Mutating a minibinder against RlpA

The target was the endolytic peptidoglycan transglycosylase RlpA from Nitrobacteraceae.

Target sequence: MRAAITRLSLVAAMLACEAAEAKPARKPLTSGYGVVSYYSHGNRVASGRRFDPHGMTAAHRWLPFGSRVRITRGRHSIVVIINDRGPFVRGRLFDLSLGAARAIGITTSGVANIHYEVLR

Starting minibinder: SEEEELLLFFMRFHRKKYREFLGRYEYLERRIEEVGGDDEDFEDDEAREEYENLSEDLRLVAETLEEMEEFYRNLAAQLAEVRAQ

The predicted pose of the binder on its target:
């Protein structure tokens, strides 16, 4: 009985700790709407790493490499890591890896308007 | 604070990148002027094509600078908010 009460108290403390760490998401550094496309070819990205078309990555003209960006389209939401430069086309904000494009559902259309959030 | 340090990192990185794009903007302006600028009397099709390519590149860099300026304003506003706490 004392042991059962002690374990229950410990579980409650663990849940309270976990709840405290599950604070509301921090405000993004910036957010907005933009057009994305995707690419599936290439040997290396601008960060110097080998291009992995199946990863969850994207190109952007100036964000720091390693930046985390949440991309939302309808019910689909993904997080990509910036590891490449571009696109160098006016009106296009990100180019997604093939893996990211599949996850957000744009491989048939080739392009889409999305909501983005640059995460802290 | 951790939040302040993150914002300052992004602002310093951003300022460095902004200077790079501003330099490219100034370079493209000079190149366009050298090729012939506002004169429609180009020597040949190659000169006209170069002028048009430089002009499109300049517009892209200008669009990028505008986006970067907006982002910087957002970072500065957030830093001011954090420091007011």
């Amino acid at each position: 009985m004392r042991a059962a009460i002690t374990r229950l108290s410990l579980v409650a403390a663990m849940l309270a700790c976990e709840a405290a760490e599950a604070k509301p998401a921090r405000k993004p550094l910036t957010s907005g709407y933009g057009v994305v496309s995707y690419y599936s070819h290439g040997n290396r990205v601008a960060s110097g790493r080998r291009f992995d078309p199946h990863g969850m990555t994207a190109a952007h003209r100036w964000l720091p490499f390693g930046s985390r960006v949440r991309i939302t389209r309808g019910r689909h939401s993904i997080v990509v890591i910036i590891n490449d430069r571009g696109p160098f086309v006016r009106g296009r904000l990100f180019d997604l890896s093939l893996g990211a494009a599949r996850a957000i559902g744009i491989t048939t259309s080739g392009v889409a308007n999305i909501h983005y959030e640059v995460l802290r | 604070s951790e939040e302040e340090e993150l914002l300052l990192f992004f602002m310093r990185f951003h300022r460095k990148k902004y200077r790079e794009f501003l330099g490219r903007y100034e370079y493209l302006e000079r190149r366009i002027e050298e090729v012939g600028g506002d004169d429609e009397d180009f020597e040949d099709d190659e000169a006209r094509e170069e002028y048009e390519n430089l002009s499109e590149d300049l517009r892209l860099v200008a669009e990028t600078l505008e986006e970067m300026e907006e982002f910087y304003r957002n970072l500065a506003a957030q830093l001011a908010e954090v420091r007011a706490q």

Nothing was tested at the bench, so every structure and every effect on binding described here is a prediction.

The first step, M68G, was predicted to weaken the interface greatly. M68, on the binder's second helix, had rested against target W62, and the variant could not be placed reliably on the target. Glycine has no side chain to cover an indole ring and tends to destabilize helices, either of which could explain the loss.

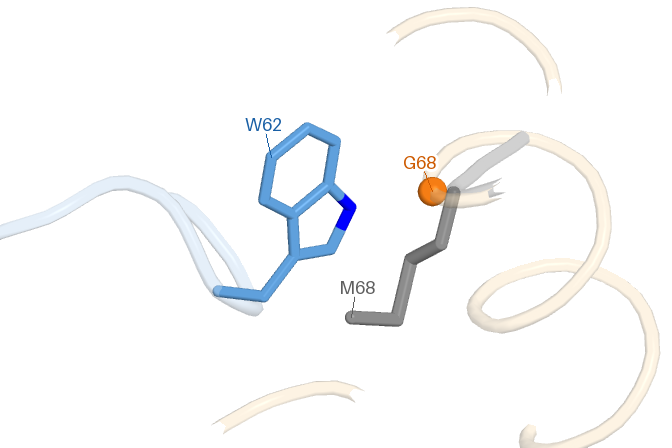
M68G overlaid on the earlier pose near target W62, with the old side chain gray, the new one orange and target residues blue. In every panel, a dashed line is a polar contact in that particular model; the description keeps to bonds found in a majority of the models.

F13L performed far worse in the predictions than the current lead, still the starting design. F13, on the first helix, had lain against target L63 and P64, but with leucine no trustworthy binding mode emerged. This loop may need the reach and flat face of an aromatic ring.

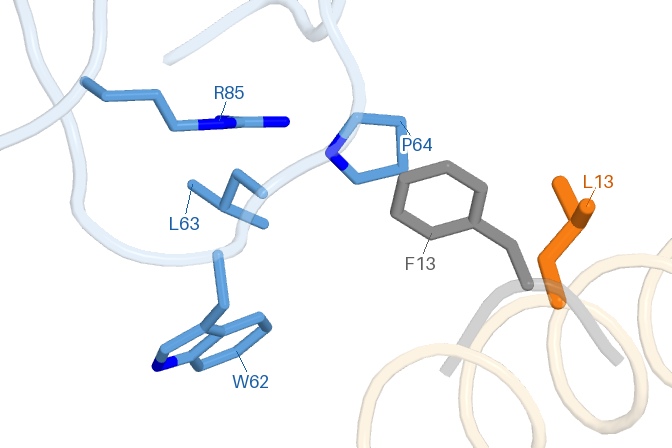
F13L beside target W62, L63, P64 and R85.

M68F was predicted to reduce affinity sharply. Methionine's contact with target W62 gave way to an uncertain placement of the whole binder. Since both glycine and a rigid ring fared badly, the site seemed to suit a slender, flexible side chain.

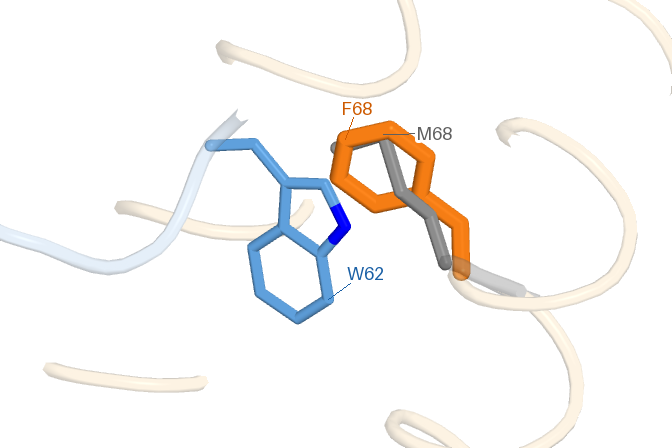
M68F beside target W62.

The variant combining L7F and M68F probably bound much less strongly. L7, on the first helix, had only grazed target L29 and R120, and again no dependable pose formed. M68F had been as damaging alone, so little could be learned about L7F.

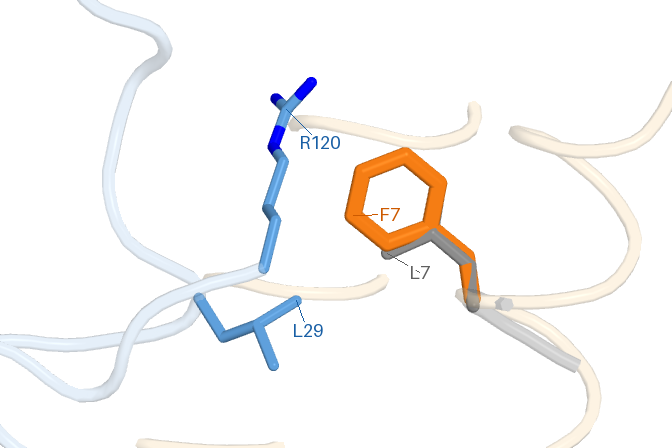
L7F near target L29 and R120.

With F10N and E63Q, the modelled interface became far weaker. F10, on the first helix, had covered target L29 and P64. E63, on the second, had formed a salt bridge with target R90 and a hydrogen bond to the G91 backbone. The variant had no reliable pose. Small, polar asparagine seemed a poor match for a nonpolar patch, but this step could not separate the mutations.

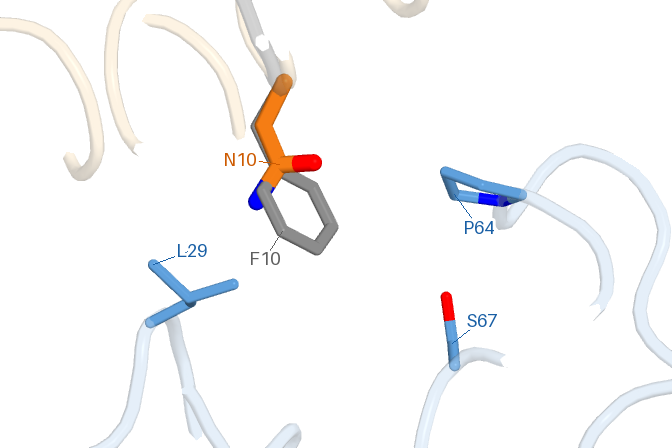
F10N overlaid on the earlier pose near target L29, P64 and S67.

H14W performed far better than the current lead in the predictions and replaced it. Like histidine, the tryptophan lay against target W62 from the first helix, and binder F13 now reached W62 too. The larger ring probably buried more of the target's indole and tightened the aromatic cluster around it.

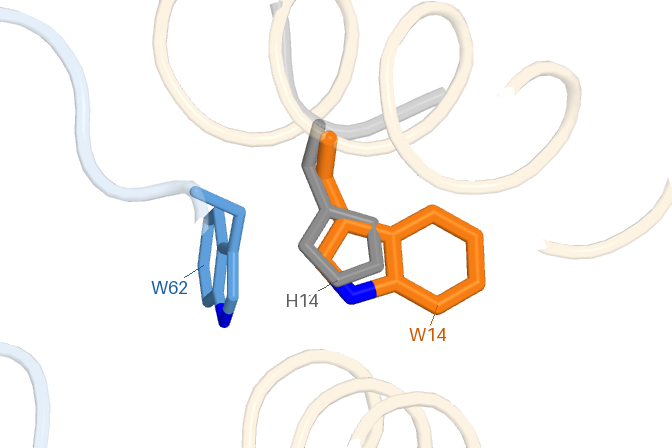
H14W beside target W62.

K17F was predicted to be strongly affinity-reducing. K17, one turn beyond W14, had touched target W62 while holding its positive charge near target R85. Phenylalanine removed that charge and kept the W62 contact, but the binder shifted and its F21 lost touch with target R61. The stiff ring may have been too bulky here.

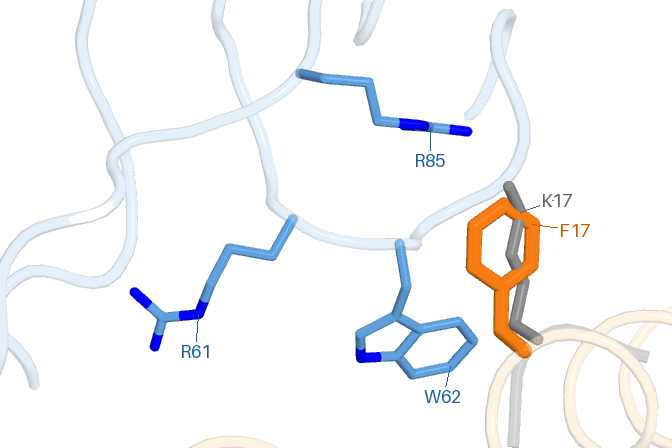
K17F among target R61, W62 and R85.

The E67Q variant probably bound about as strongly as the current lead and was not kept. On the second helix, a salt bridge to target R61 became a glancing contact with R61 and L93, while binder L60 traded target R61 for V89. The bridge apparently added little, perhaps because binder E63 also paired with R61 in the current lead.

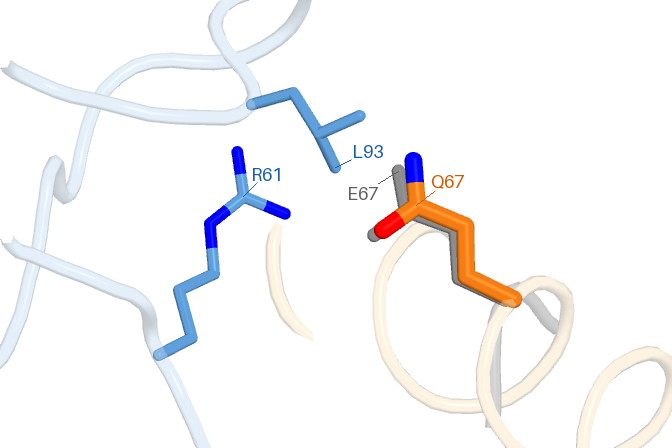
E67Q near target R61 and L93.

Under N74L, the predicted interface became much weaker. N74, on the second helix, had hydrogen-bonded to T30 on a target strand, whereas leucine merely leaned against it. Covering a polar group without replacing its hydrogen bond is often costly, and that was the likely problem here.

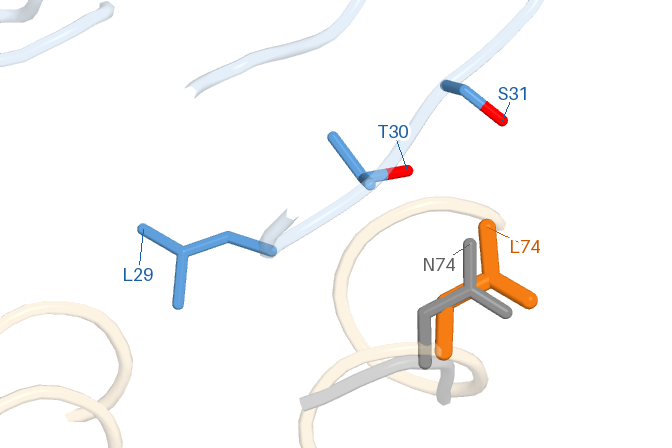
N74L beside target L29, T30 and S31.

Together, K17V and T64Q performed far worse in the predictions than the current lead. Short, branched valine scarcely reached target W62. On the second helix, glutamine still touched target R61 but lacked threonine's hydrogen bond to it. The binder also moved, separating its F21 from R61. Either mutation could have been responsible.

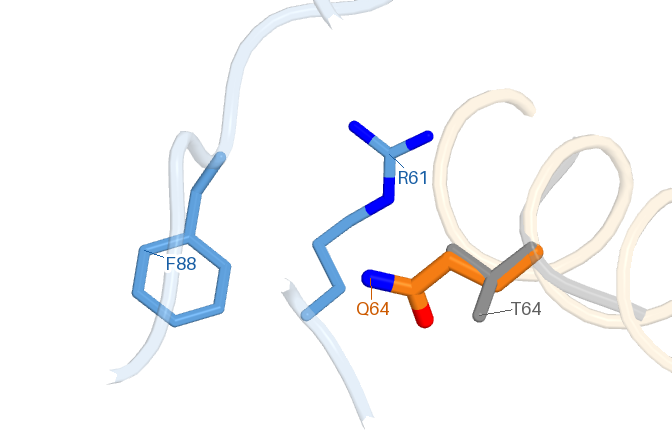
T64Q near target R61 and F88, with the earlier binder overlaid on the new pose.

F71Y was predicted to lower affinity substantially. F71, on the second helix, had nestled among target L29, T30, W62, L63 and V118. Tyrosine lost L29 and V118, the pose changed, and binder F13 and K17 came away from W62. This largely nonpolar pocket apparently had no room for an added hydroxyl.

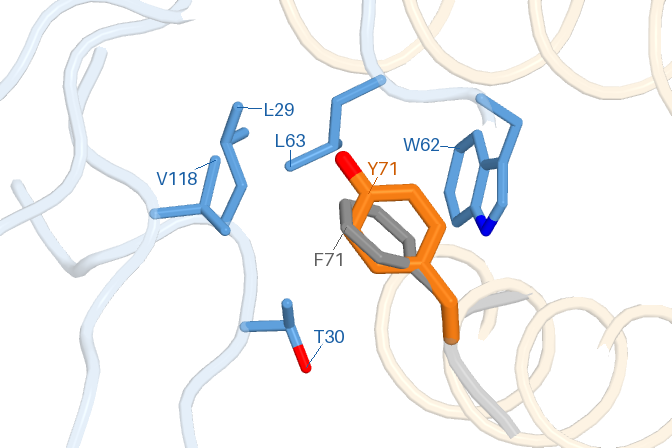
F71Y among target L29, T30, W62, L63 and V118, with the earlier binder overlaid on the new pose.

The variant carrying E63T and Q78Y probably bound far less strongly. E63 had engaged target R61, R90 and G91. Q78, late in the second helix, had touched target K27 and hydrogen-bonded to R120 and the backbone of P28 and L29. No credible complex formed. Tyrosine could hardly reproduce that network, though threonine, which is less comfortable in helices, may have contributed.

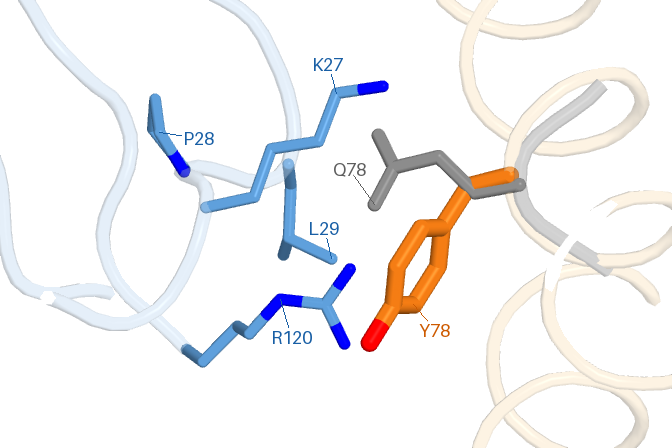
Q78Y overlaid on the earlier pose near target K27, P28, L29 and R120.

With R59K and E63Q, the modelled interface became neither stronger nor weaker, and the current lead stayed. Lysine, like arginine, lay along target R90 from the second helix, keeping two positive charges close. Q63 lost the salt bridge to target R61 and only brushed R90 and G91. This tolerance suggested that F10N had done the damage in the earlier pairing with E63Q.

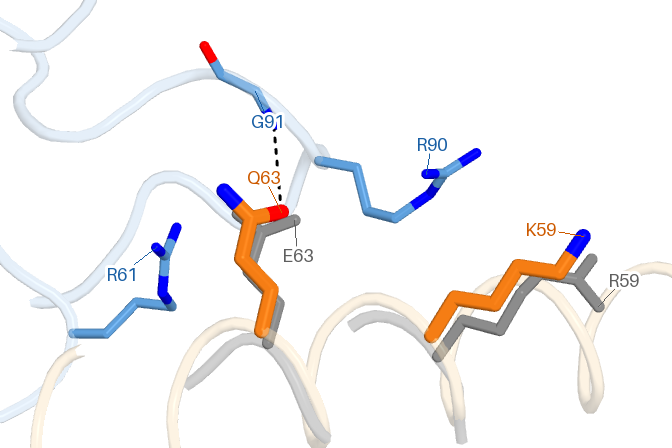
R59K and E63Q near target R61, R90 and G91.

F10Y with K17M was predicted to outperform the current lead, and both mutations were carried forward. Y10 kept the ring's contacts with target L29 and P64 and added a hydrogen bond to S67. M17 stayed against target W62 without placing a positive charge near R85, and its flexibility may have let it fit where phenylalanine had not. Binder F13 lost contact with target L63. Both mutations made chemical sense, but neither was tested alone.

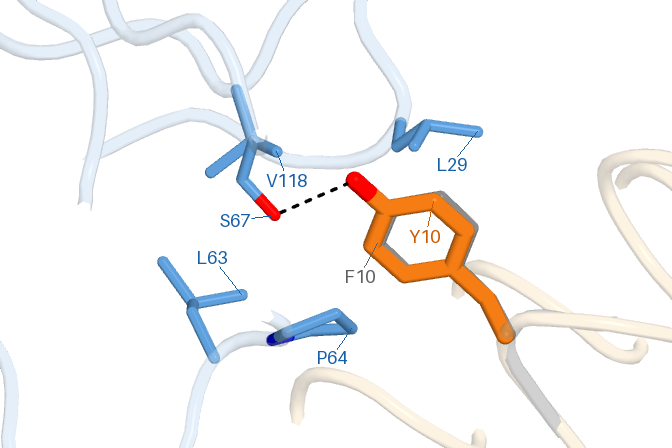
F10Y among target L29, L63, P64, S67 and V118.

E63I with Q78M was predicted to reduce affinity. I63 kept only a nonpolar contact with target R90. M78 lay against target P28, L29 and R120 without glutamine's hydrogen bonds, and binder F71 slipped off target V118. Because E63's polar contacts had seemed dispensable, Q78M was the likelier cause, though it was not isolated.

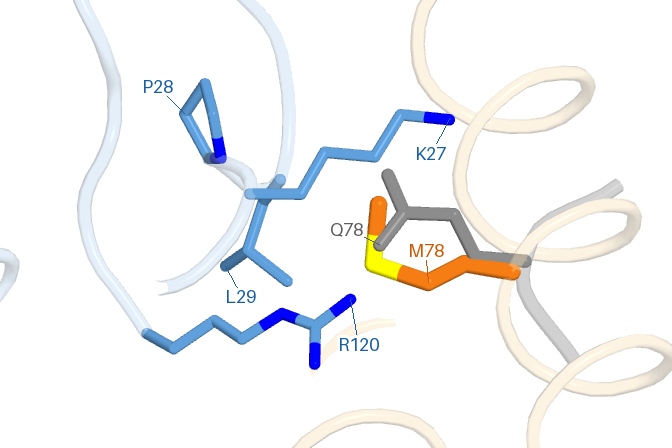
Q78M beside target K27, P28, L29 and R120.

The F71L variant probably bound much less strongly. Leucine reached target T30 and W62 but no longer L29, L63 or V118. Binder F13 also left W62, and binder E63 lost its salt bridge to target R61. Where tyrosine had seemed too large for the pocket, leucine seemed too small.

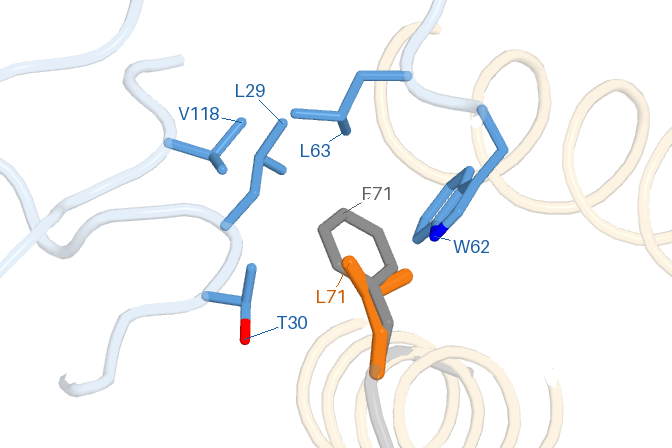
F71L among target L29, T30, W62, L63 and V118.

Under F71I and L75Q, the interface was predicted to become far weaker. F71 had filled the pocket, and L75, one turn along, had covered target L29. The variant found no convincing pose. A smaller side chain at 71 and a polar one at 75 plausibly both eroded the same hydrophobic patch, in unknown proportions.

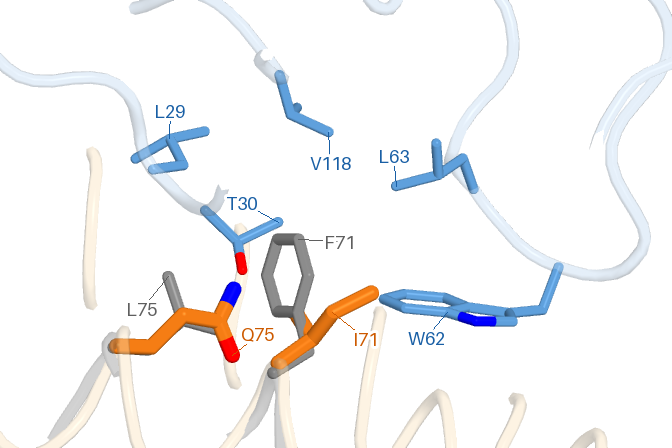
F71I and L75Q overlaid on the earlier pose near target L29, T30, W62, L63 and V118.

E63R performed on par with the current lead in the predictions and was not adopted. Glutamate's links to target R61, R90 and G91 disappeared, and arginine made no lasting contact with the target. The contacts did not explain why this cost so little, although a long side chain can turn toward solvent and avoid like charges.

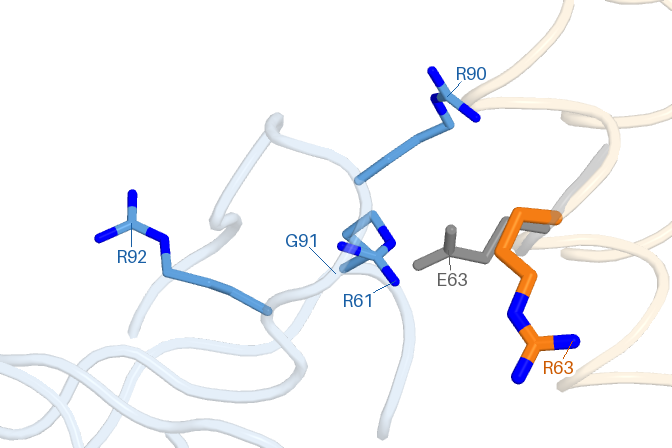
E63R near target R61, R90, G91 and R92.

R59L was predicted to enhance affinity and became the current lead. Arginine had lain against target R90 despite their like charges, and leucine preserved the contact without the charge. Relief of repulsion was the likely benefit, consistent with the lack of gain in the variant that had lysine here.

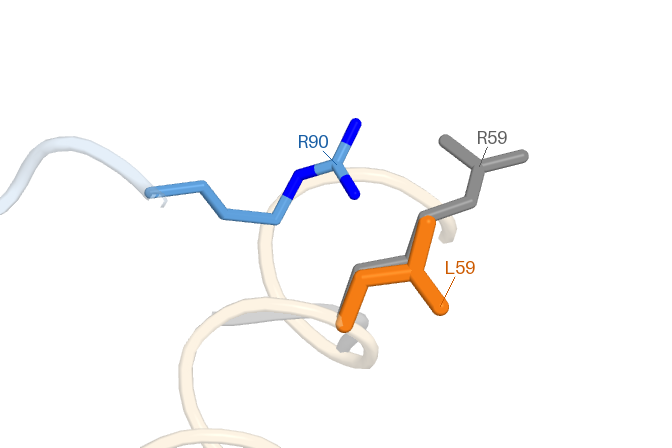
R59L beside target R90.

The best design overall carried F10Y, H14W, K17M and R59L. It was predicted to bind far better than the starting design, with a confidently modelled interface.

Final minibinder: SEEEELLLFYMRFWRKMYREFLGRYEYLERRIEEVGGDDEDFEDDEAREEYENLSEDLLLVAETLEEMEEFYRNLAAQLAEVRAQ

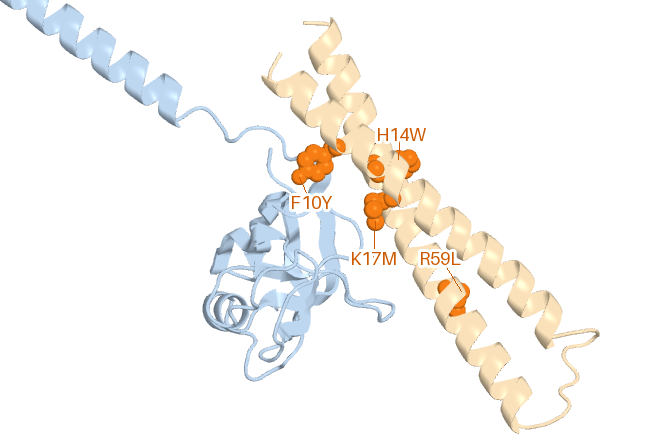
The final complex, with the target pale blue, the binder pale orange and side chains that differ from the start as orange spheres.

For this target, the predictions favored a closely fitted hydrophobic core around target W62 and the neighboring L29, L63 and P64. On the binder, that meant phenylalanine at 13 and 71, tryptophan at 14 and methionine at 68. Tyrosine at 10, within reach of target S67, and flexible, uncharged methionine at 17 were favored as a pair. Leucine at 75 also covered target L29, though it was never changed alone.

Around that core, the predictions favored keeping the hydrogen bond from binder N74 to target T30 and, less certainly, those from binder T64 and Q78. Beside target R90, they preferred a nonpolar side chain at binder position 59 to a positive one, while the salt bridges of binder E63 and E67 each appeared dispensable. The changes to avoid were shrinking the core side chains, putting phenylalanine at 17 or 68, adding a hydroxyl at 71, and trading hydrogen bonds at 74 or probably 78 for nonpolar contact.